The starting design is a nanobody that sits side-on against a recombinase domain-containing protein from an Acidobacteriota bacterium, using mainly CDR2 and nearby framework.

Target: MPTMRVRETVWEPPSPHQLLEKARKGWTLVALEWEREMGPEEAASMGLACDVPFGLRIAANSLTLEEDPKERDVLTAMLDLLVQDDLRFSEIASALNEKGYHRRGGQAWTQSAVFEMLPRVVEVAPTILKSDQWEALKSRL

Starting nanobody: QVQLQESGGGLVQPGGSLRLSCAASGSISSARWMGWYRQPPGKQREWVATIFSVGRTEYADSVKGRFAISRDNAKNTVYLQMNDLKPEDTAVYYCNAYKNNEDSWGQGTQVTVSS

Predicted complex (target, then binder):
């Protein structure tokens, strides 16, 4: 037998009486959806769960993404190191750490973290590098 | 999508050697990089080695000097030569390819280094 489903917006949680009346009429409750505005600190914490790309953050009063200046500085420093010399990833990690740059969550850079950032670094490179620098980087990867 | 299949794993004594192969079902010549990861028992997957399209190689410090990554585009195959194997190299080894902004993964091959 086919089923009918309705979605109702409510301004307060349904009372037990309201739920019982729906059940008496043959309805089954299948979902409750909750929403609330997140604070900036909570939104930053949820970034791991929401897969926020490095260099971006959730805007303070919305769910839209904006540039994170501190993380963009890290991406720029990493790109400068990649373009400037044919450094090993361990050397790039050391240079970033010596300059005081951190990964999301405050951890130090490692060679594996540098490697794993490459997809994002390549994605943003055209917006940071001049065209000749971008061409040089492409020729080394 | 590139399908990847590892082979060449097995049981080996410390100090021994193994050569892993990763056969691809699609062309690997356009992959931006290919590489190997490993997952030791009870631990998270860790990066081992990468070969870029231009032939540049990078290695985790723990395997540098003992492992060598190479590729043969005509055979659509990437290799990992593992020498001077140690008990800490025991893991499931996964082949990886990064192509079209996507990662592709093999199913893994077990390497066990035990006396």
């Amino acid at each position: 037998m086919p089923t009918m489903r309705v979605r109702e917006t409510v301004w307060e949680p349904p009372s037990p009486h309201q739920l019982l009346e729906k059940a008496r009429k043959g309805w089954t409750l299948v979902a409750l959806e909750w929403e609330r505005e997140m604070g900036p600190e909570e939104a930053a914490s949820m970034g791991l769960a929401c897969d926020v790309p490095f260099g971006l953050r959730i805007a303070a009063n919305s769910l839209t993404l904006e540039e994170d200046p501190k993380e963009r500085d890290v991406l720029t420093a990493m790109l400068d190191l990649l373009v400037q010399d044919d450094l090993r990833f361990s050397e790039i990690a050391s240079a970033l750490n010596e300059k005081g740059y951190h990964r999301r969550g405050g951890q130090a850079w490692t060679q594996s973290a540098v490697f794993e950032m490459l997809p994002r670094v390549v994605e943003v490179a055209p917006t940071i590098l001049k065209s000749d620098q971008w061409e040089a980087l492409k020729s080394r990867l | 999508q590139v399908q990847l299949q590892e082979s060449g794993g097995g049981l080996v004594q410390p100090g021994g050697s193994l050569r892993l192969s990763c056969a691809a079902s699609g062309s690997i010549s356009s992959a931006r990089w290919m590489g190997w990861y490993r997952q030791p028992p009870g631990k998270q997957r860790e990066w081992v080695a990468t070969i870029f399209s231009v032939g540049r190689t990078e290695y985790a410090d723990s395997v540098k000097g003992r492992f060598a990554i190479s590729r043969d585009n005509a055979k659509n195959t990437v290799y990992l030569q593992m020498n001077d194997l140690k008990p800490e190299d025991t893991a499931v080894y996964y082949c990886n390819a990064y192509k079209n902004n996507e990662d592709s993964w093999g199913q893994g091959t077990q390497v066990t280094v035990s006396s």

Numbering is sequential along each chain, with no antibody scheme. Binder W33, Y37, W47, T50 and F52 surround target F115, while Y98 in CDR3 rests on target P119. CDR2 also reaches target L87 to F89 and the C-terminal L141. All structures and outcomes here are computed predictions, and none comes from an assay. Each variant is compared with the parent, the best design up to that point.

The first variant swaps F to V at position 52 and S to N at 53, both in CDR2. Predicted binding is much weaker, with no reliable pose. The parent's F52 lies against target F89, F115, L118 and L141, and valine is probably too short to span them. The hydrogen bond from binder S53 to the target's L141 backbone is also at risk.

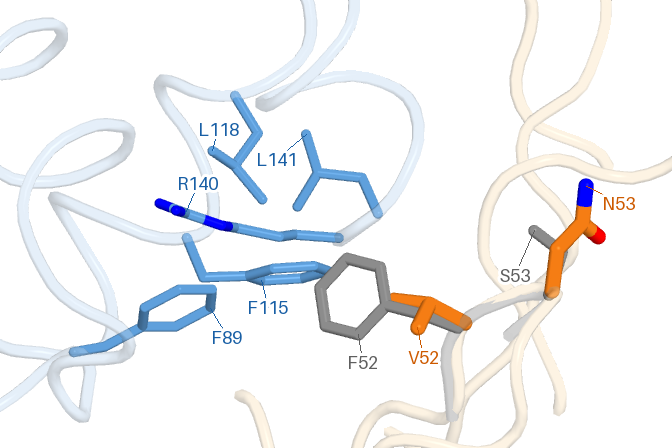
Swaps at 52 and 53 near target F89, F115 and L141, with old side chains gray, new ones orange and target residues blue. In every panel, a dashed line is a polar contact in that particular model; the text follows the consensus of the predictions, so the two can differ.

Next, F to V at position 52 comes with S to W at 53 and V to F at 54. Predicted affinity falls sharply. The model cannot place this binder, but the loop plausibly suffers from losing its central ring while gaining two bulky groups beside target L141.

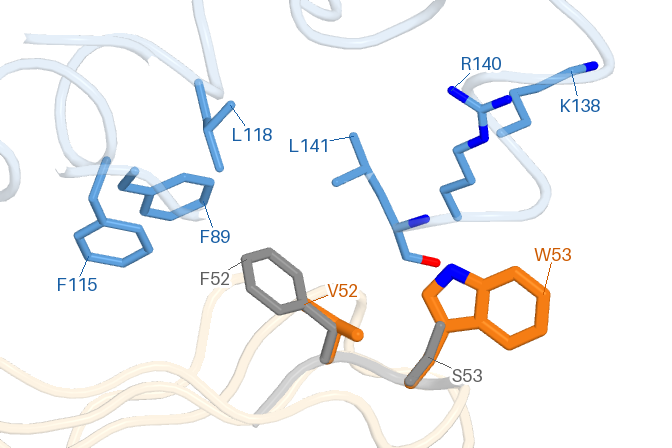
V52 and W53 overlaid on the parent's pose, near target F115, R140 and L141.

Swapping R to F at position 32, W to A at 33 and E to W at 58 makes predicted binding far weaker. Binder R32 only grazes target V122, but W33 covers target F115, L118 and P119, which alanine could hardly do. Binder E58 also hydrogen-bonds to the target's F89 backbone. Without a dependable pose, these effects cannot be separated.

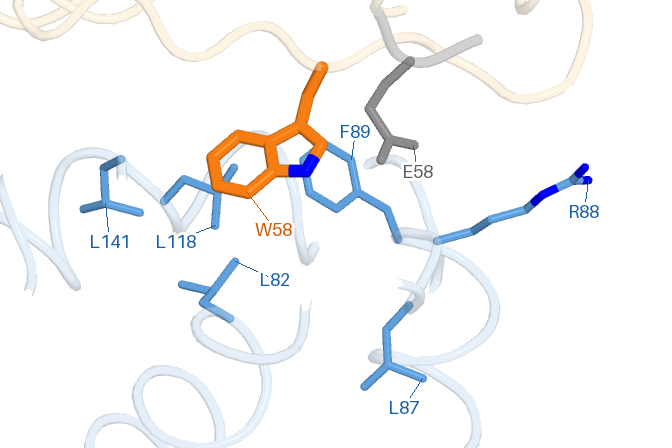
The E to W swap at 58 beside target L87, R88 and F89.

With W to T at position 33 and T to I at 50, predicted affinity drops steeply and the pose is uncertain. Both parent residues touch target F115. A slightly larger side chain at 50 seems unlikely to replace the broad tryptophan ring.

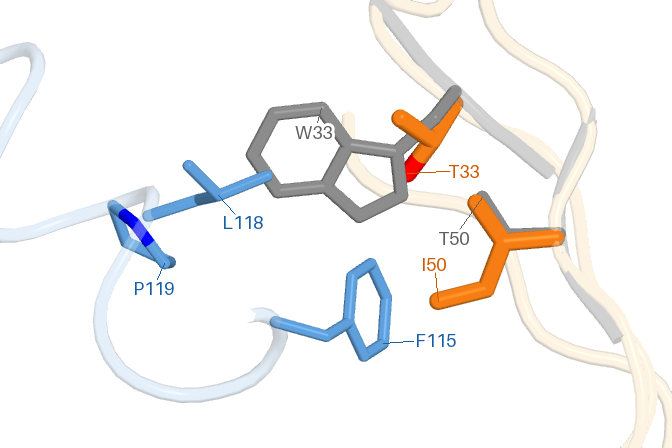
T33 and I50 overlaid on the parent's pose, near target F115, L118 and P119.

Another variant pairs W to V at position 33 with T to Y at 50. Predicted binding is again much weaker, and no convincing complex forms. Tyrosine may crowd target F115, while valine probably leaves target L118 and P119 less covered.

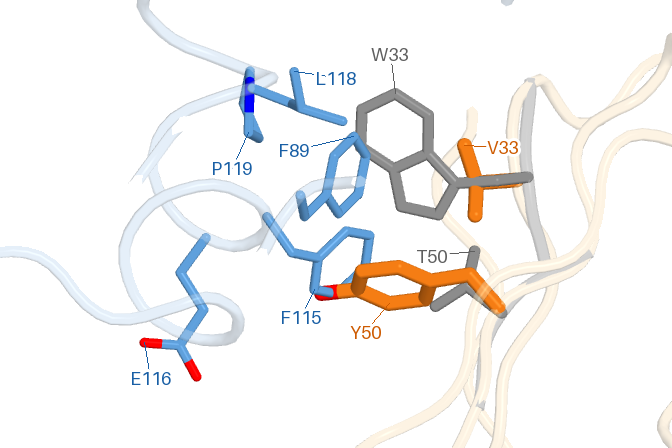
Y50 and V33 overlaid on the parent's pose, around target F115 and P119.

Three CDR2 swaps follow: S to I at position 53, V to F at 54 and E to N at 58. Predicted affinity falls a long way. No pose is trustworthy, though isoleucine lacks the hydroxyl that bonds to target L141, and asparagine removes a negative charge beside target R88.

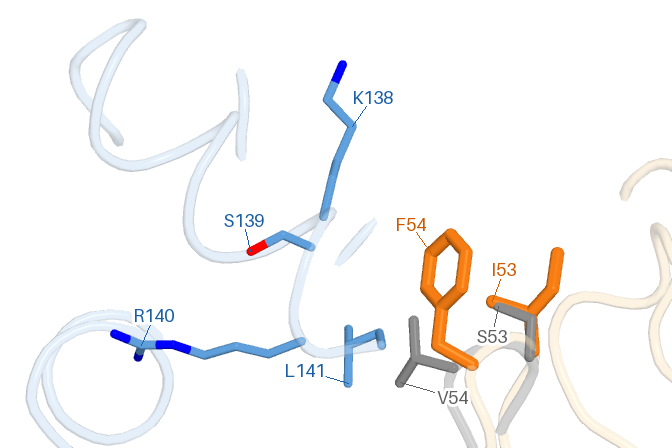
F54 and I53 overlaid on the parent's pose, beside target K138 to L141.

For V to Y at position 54 with Y to F at 98, predicted binding is far weaker and the placement unresolved. Binder Y98 keeps the ring it presents to target P119, losing only a hydroxyl. Tyrosine at 54 may be too large beside target L141, although neither swap is tested alone.

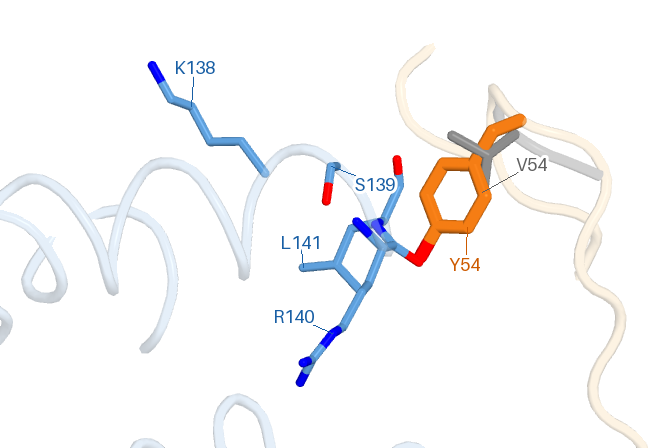
Y54 overlaid on the parent's pose, near target R140 and L141.

Then come R to K at position 32, F to W at 52 and E to I at 58. Predicted affinity falls heavily, with no settled pose. The space among target F89, F115 and L118 may fit phenylalanine too closely to admit tryptophan, and isoleucine cannot copy the side-chain hydrogen bonding of binder E58.

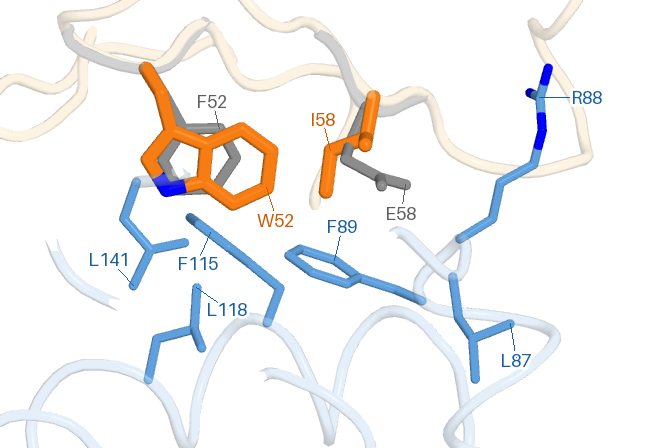
W52 and I58 overlaid on the parent's pose, near target R88, F89 and F115.

Combining E to V at position 58 with Y to W at 98 leaves predicted binding much weaker. The model finds no clear docking. Valine puts a nonpolar group by target R88 and the F89 backbone, while tryptophan may fit poorly against target P119.

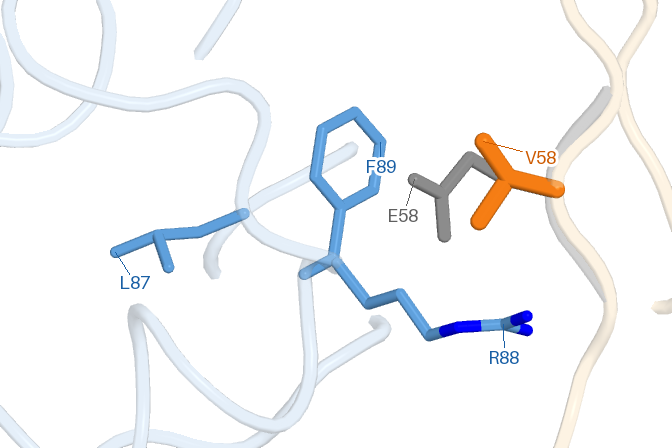
V58 overlaid on the parent's pose, beside target L87, R88 and F89.

The next swaps are V to S at position 54 and D to I at 103, in CDR3. Predicted affinity rises greatly, and this variant becomes the parent. Binder V54 simply leaned on target L141. S54 lies against target R140 and hydrogen-bonds to its backbone, while its own backbone bonds to that of L141. A small polar residue seems to suit this exposed chain end.

Elsewhere, binder Y37 gains a hydrogen bond to target E116, and binder K64 no longer sits near the like-charged target R88. Position 103 makes no lasting contact before or after, so the contacts point to S54, though an indirect effect of I103 remains possible.

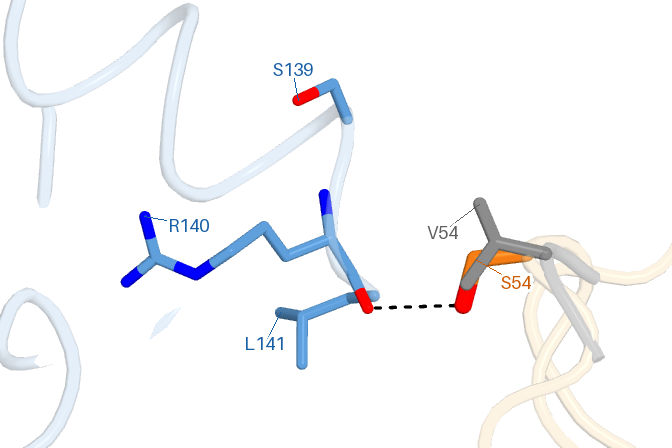
The V to S swap at 54 beside target S139, R140 and L141.

On this parent, R to S at position 32, T to K at 50 and S to E at 54 make predicted binding far weaker, with no credible pose. Lysine brings a charge up against hydrophobic target F115, and glutamate probably cannot reproduce the short reach of S54 to the target backbone.

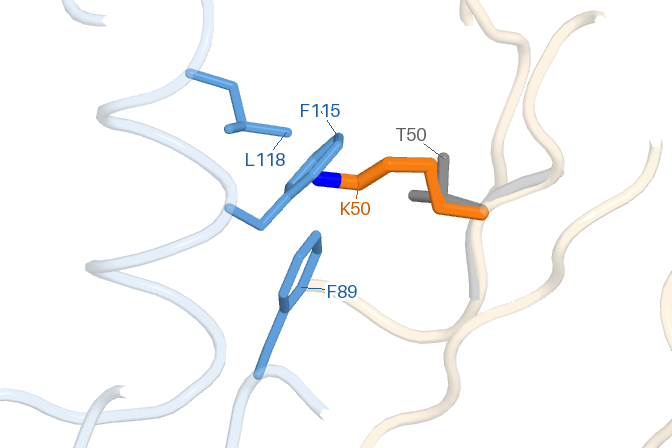
K50 overlaid on the parent's pose, near target F89, F115 and L118.

With A to M at position 31, R to W at 32 and K to A at 99, predicted binding is stronger, and all three swaps are carried forward. Binder R32 in CDR1 only brushed target K138, another positive residue. W32 spreads across target V122, W134, K138 and L141, apparently covering a largely hydrophobic patch. Positions 31 and 99 have no consistent contacts either way, so W32 is the likeliest contributor, though it is not isolated.

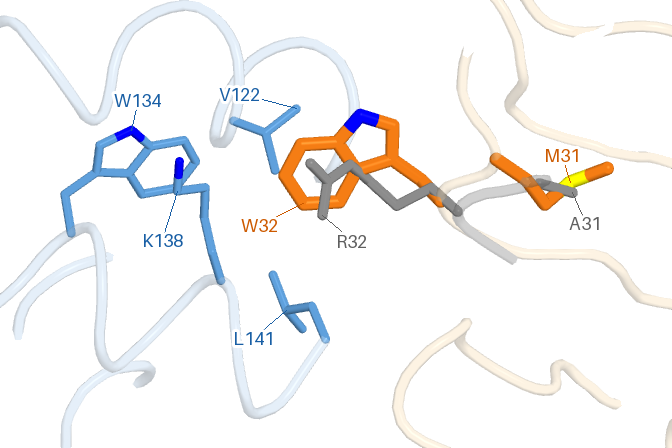
Swaps at 32 and 31, with target V122, W134, K138 and L141.

Swapping R to I at position 56, Y to F at 59 and Y to Q at 98 sends predicted affinity far down and leaves the pose in doubt. Isoleucine cannot keep the hydrogen bond from binder R56 to the target's L87 backbone, and glutamine offers target P119 no ring. Binder Y59 bonds to target Q111 through its backbone, which phenylalanine could preserve.

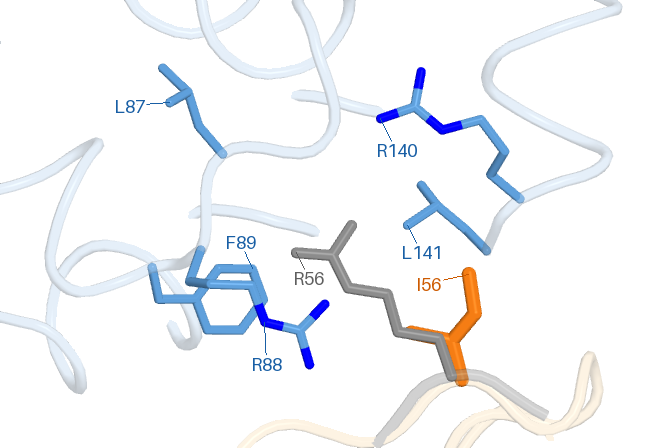
The R to I swap at 56 near target L87, R88 and F89.

After S to N at position 53 and E to D at 58, predicted binding is weaker. D58 keeps the salt bridge to target R88 and the bond to the target's F89 backbone. N53, however, loses the hydrogen bond to target L141 and hardly reaches it. Binder F52 also slips off target F115 and S54 stops packing against L141, while binder W47 picks up target F89. Together this suggests a shifted CDR2, which either swap could cause.

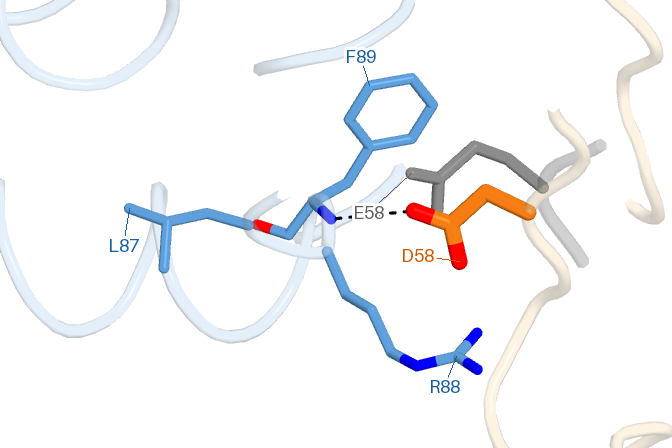
The E to D swap at 58 beside target L87, R88 and F89.

A variant with S to D at position 53, S to E at 54 and R to M at 56 has much weaker predicted binding and no reliable placement. All three parent side chains hydrogen-bond to target backbone, at L141, R140 and L87 respectively. Carboxylates cannot donate to backbone carbonyls as serine can, and methionine is a poor substitute for arginine's donors.

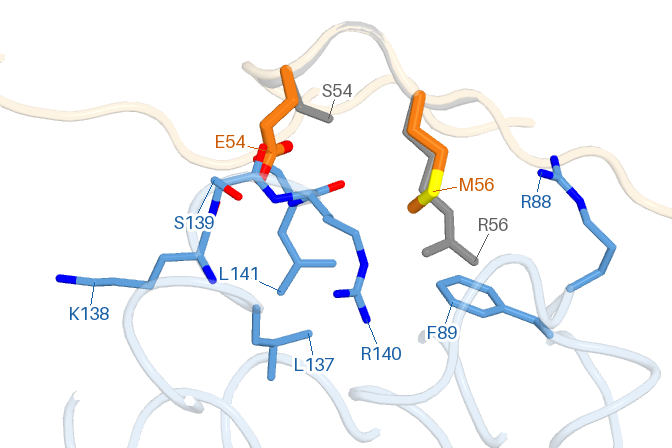
E54 and M56 overlaid on the parent's pose, near target R88, R140 and L141.

When W to M at position 32 joins S to V at 54, predicted affinity falls. M32 keeps target V122 and L141 but no longer reaches W134 or K138. V54 still rests on target R140 and L141, yet both hydrogen bonds disappear. Either loss could account for the drop.

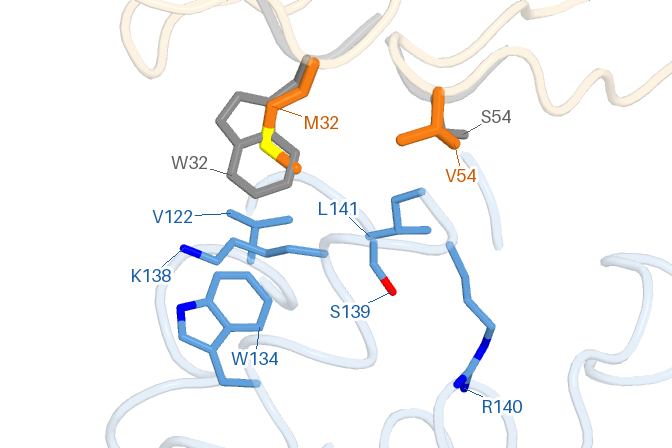
Swaps at 54 and 32 near target V122, W134, R140 and L141.

With T to S at position 57 and Y to W at 59, predicted binding is essentially unchanged, so the parent stays. Both positions keep their backbone hydrogen bonds, to target R88 and Q111 respectively, which probably explains the tolerance. W59 adds contact with target R88 without an evident benefit.

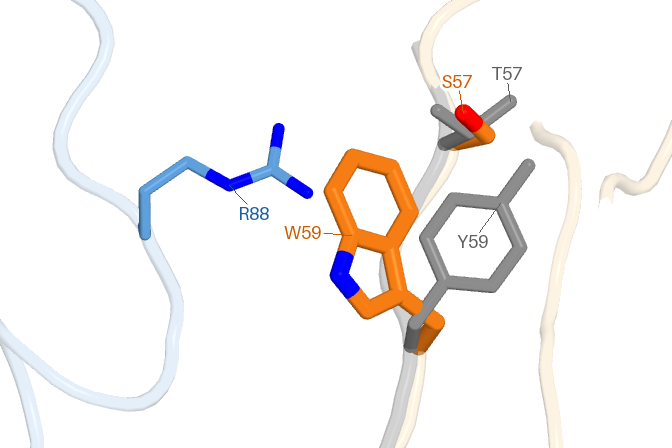
Swaps at 59 and 57 beside target R88, with the parent overlaid on the variant's pose.

The best design overall therefore carries M31, W32, S54, A99 and I103. Its modelled interface is confident, and its predicted binding is far stronger than that of the start.

Final nanobody: QVQLQESGGGLVQPGGSLRLSCAASGSISSMWWMGWYRQPPGKQREWVATIFSSGRTEYADSVKGRFAISRDNAKNTVYLQMNDLKPEDTAVYYCNAYANNEISWGQGTQVTVSS

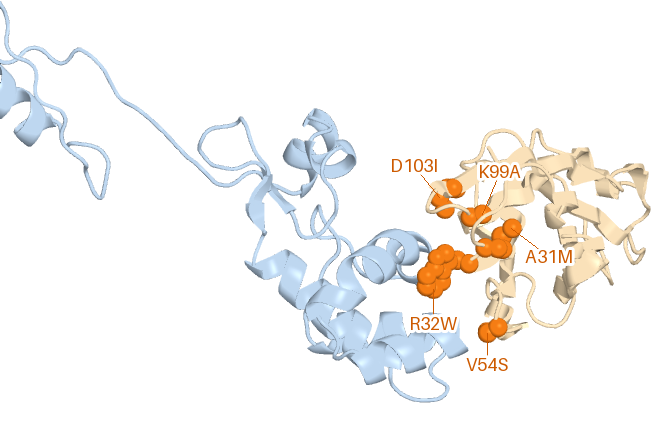
The final complex, target pale blue and binder pale orange, with changed side chains as orange spheres.

For this target, the predictions favor aromatic cover over its hydrophobic helical surface. That means binder W33 and F52 around target F115 and L118, supported by Y37, W47 and a compact T50, with Y98 on target P119 and W32 across target V122 and W134.

At the edges they favor polar side chains: serines at binder 53 and 54 for the target's R140 and L141 backbone, R56 for the target's L87 backbone, and glutamate at 58 for target R88 and F89. Binder 57 and 59 work mainly through backbone and tolerate the similar residues tried.

The predictions argue against shrinking binder 33, resizing 52, enlarging 50, putting bulky or acidic residues at 53 and 54, or making 58 hydrophobic. Every variant combines swaps, so these preferences are inferences about individual positions.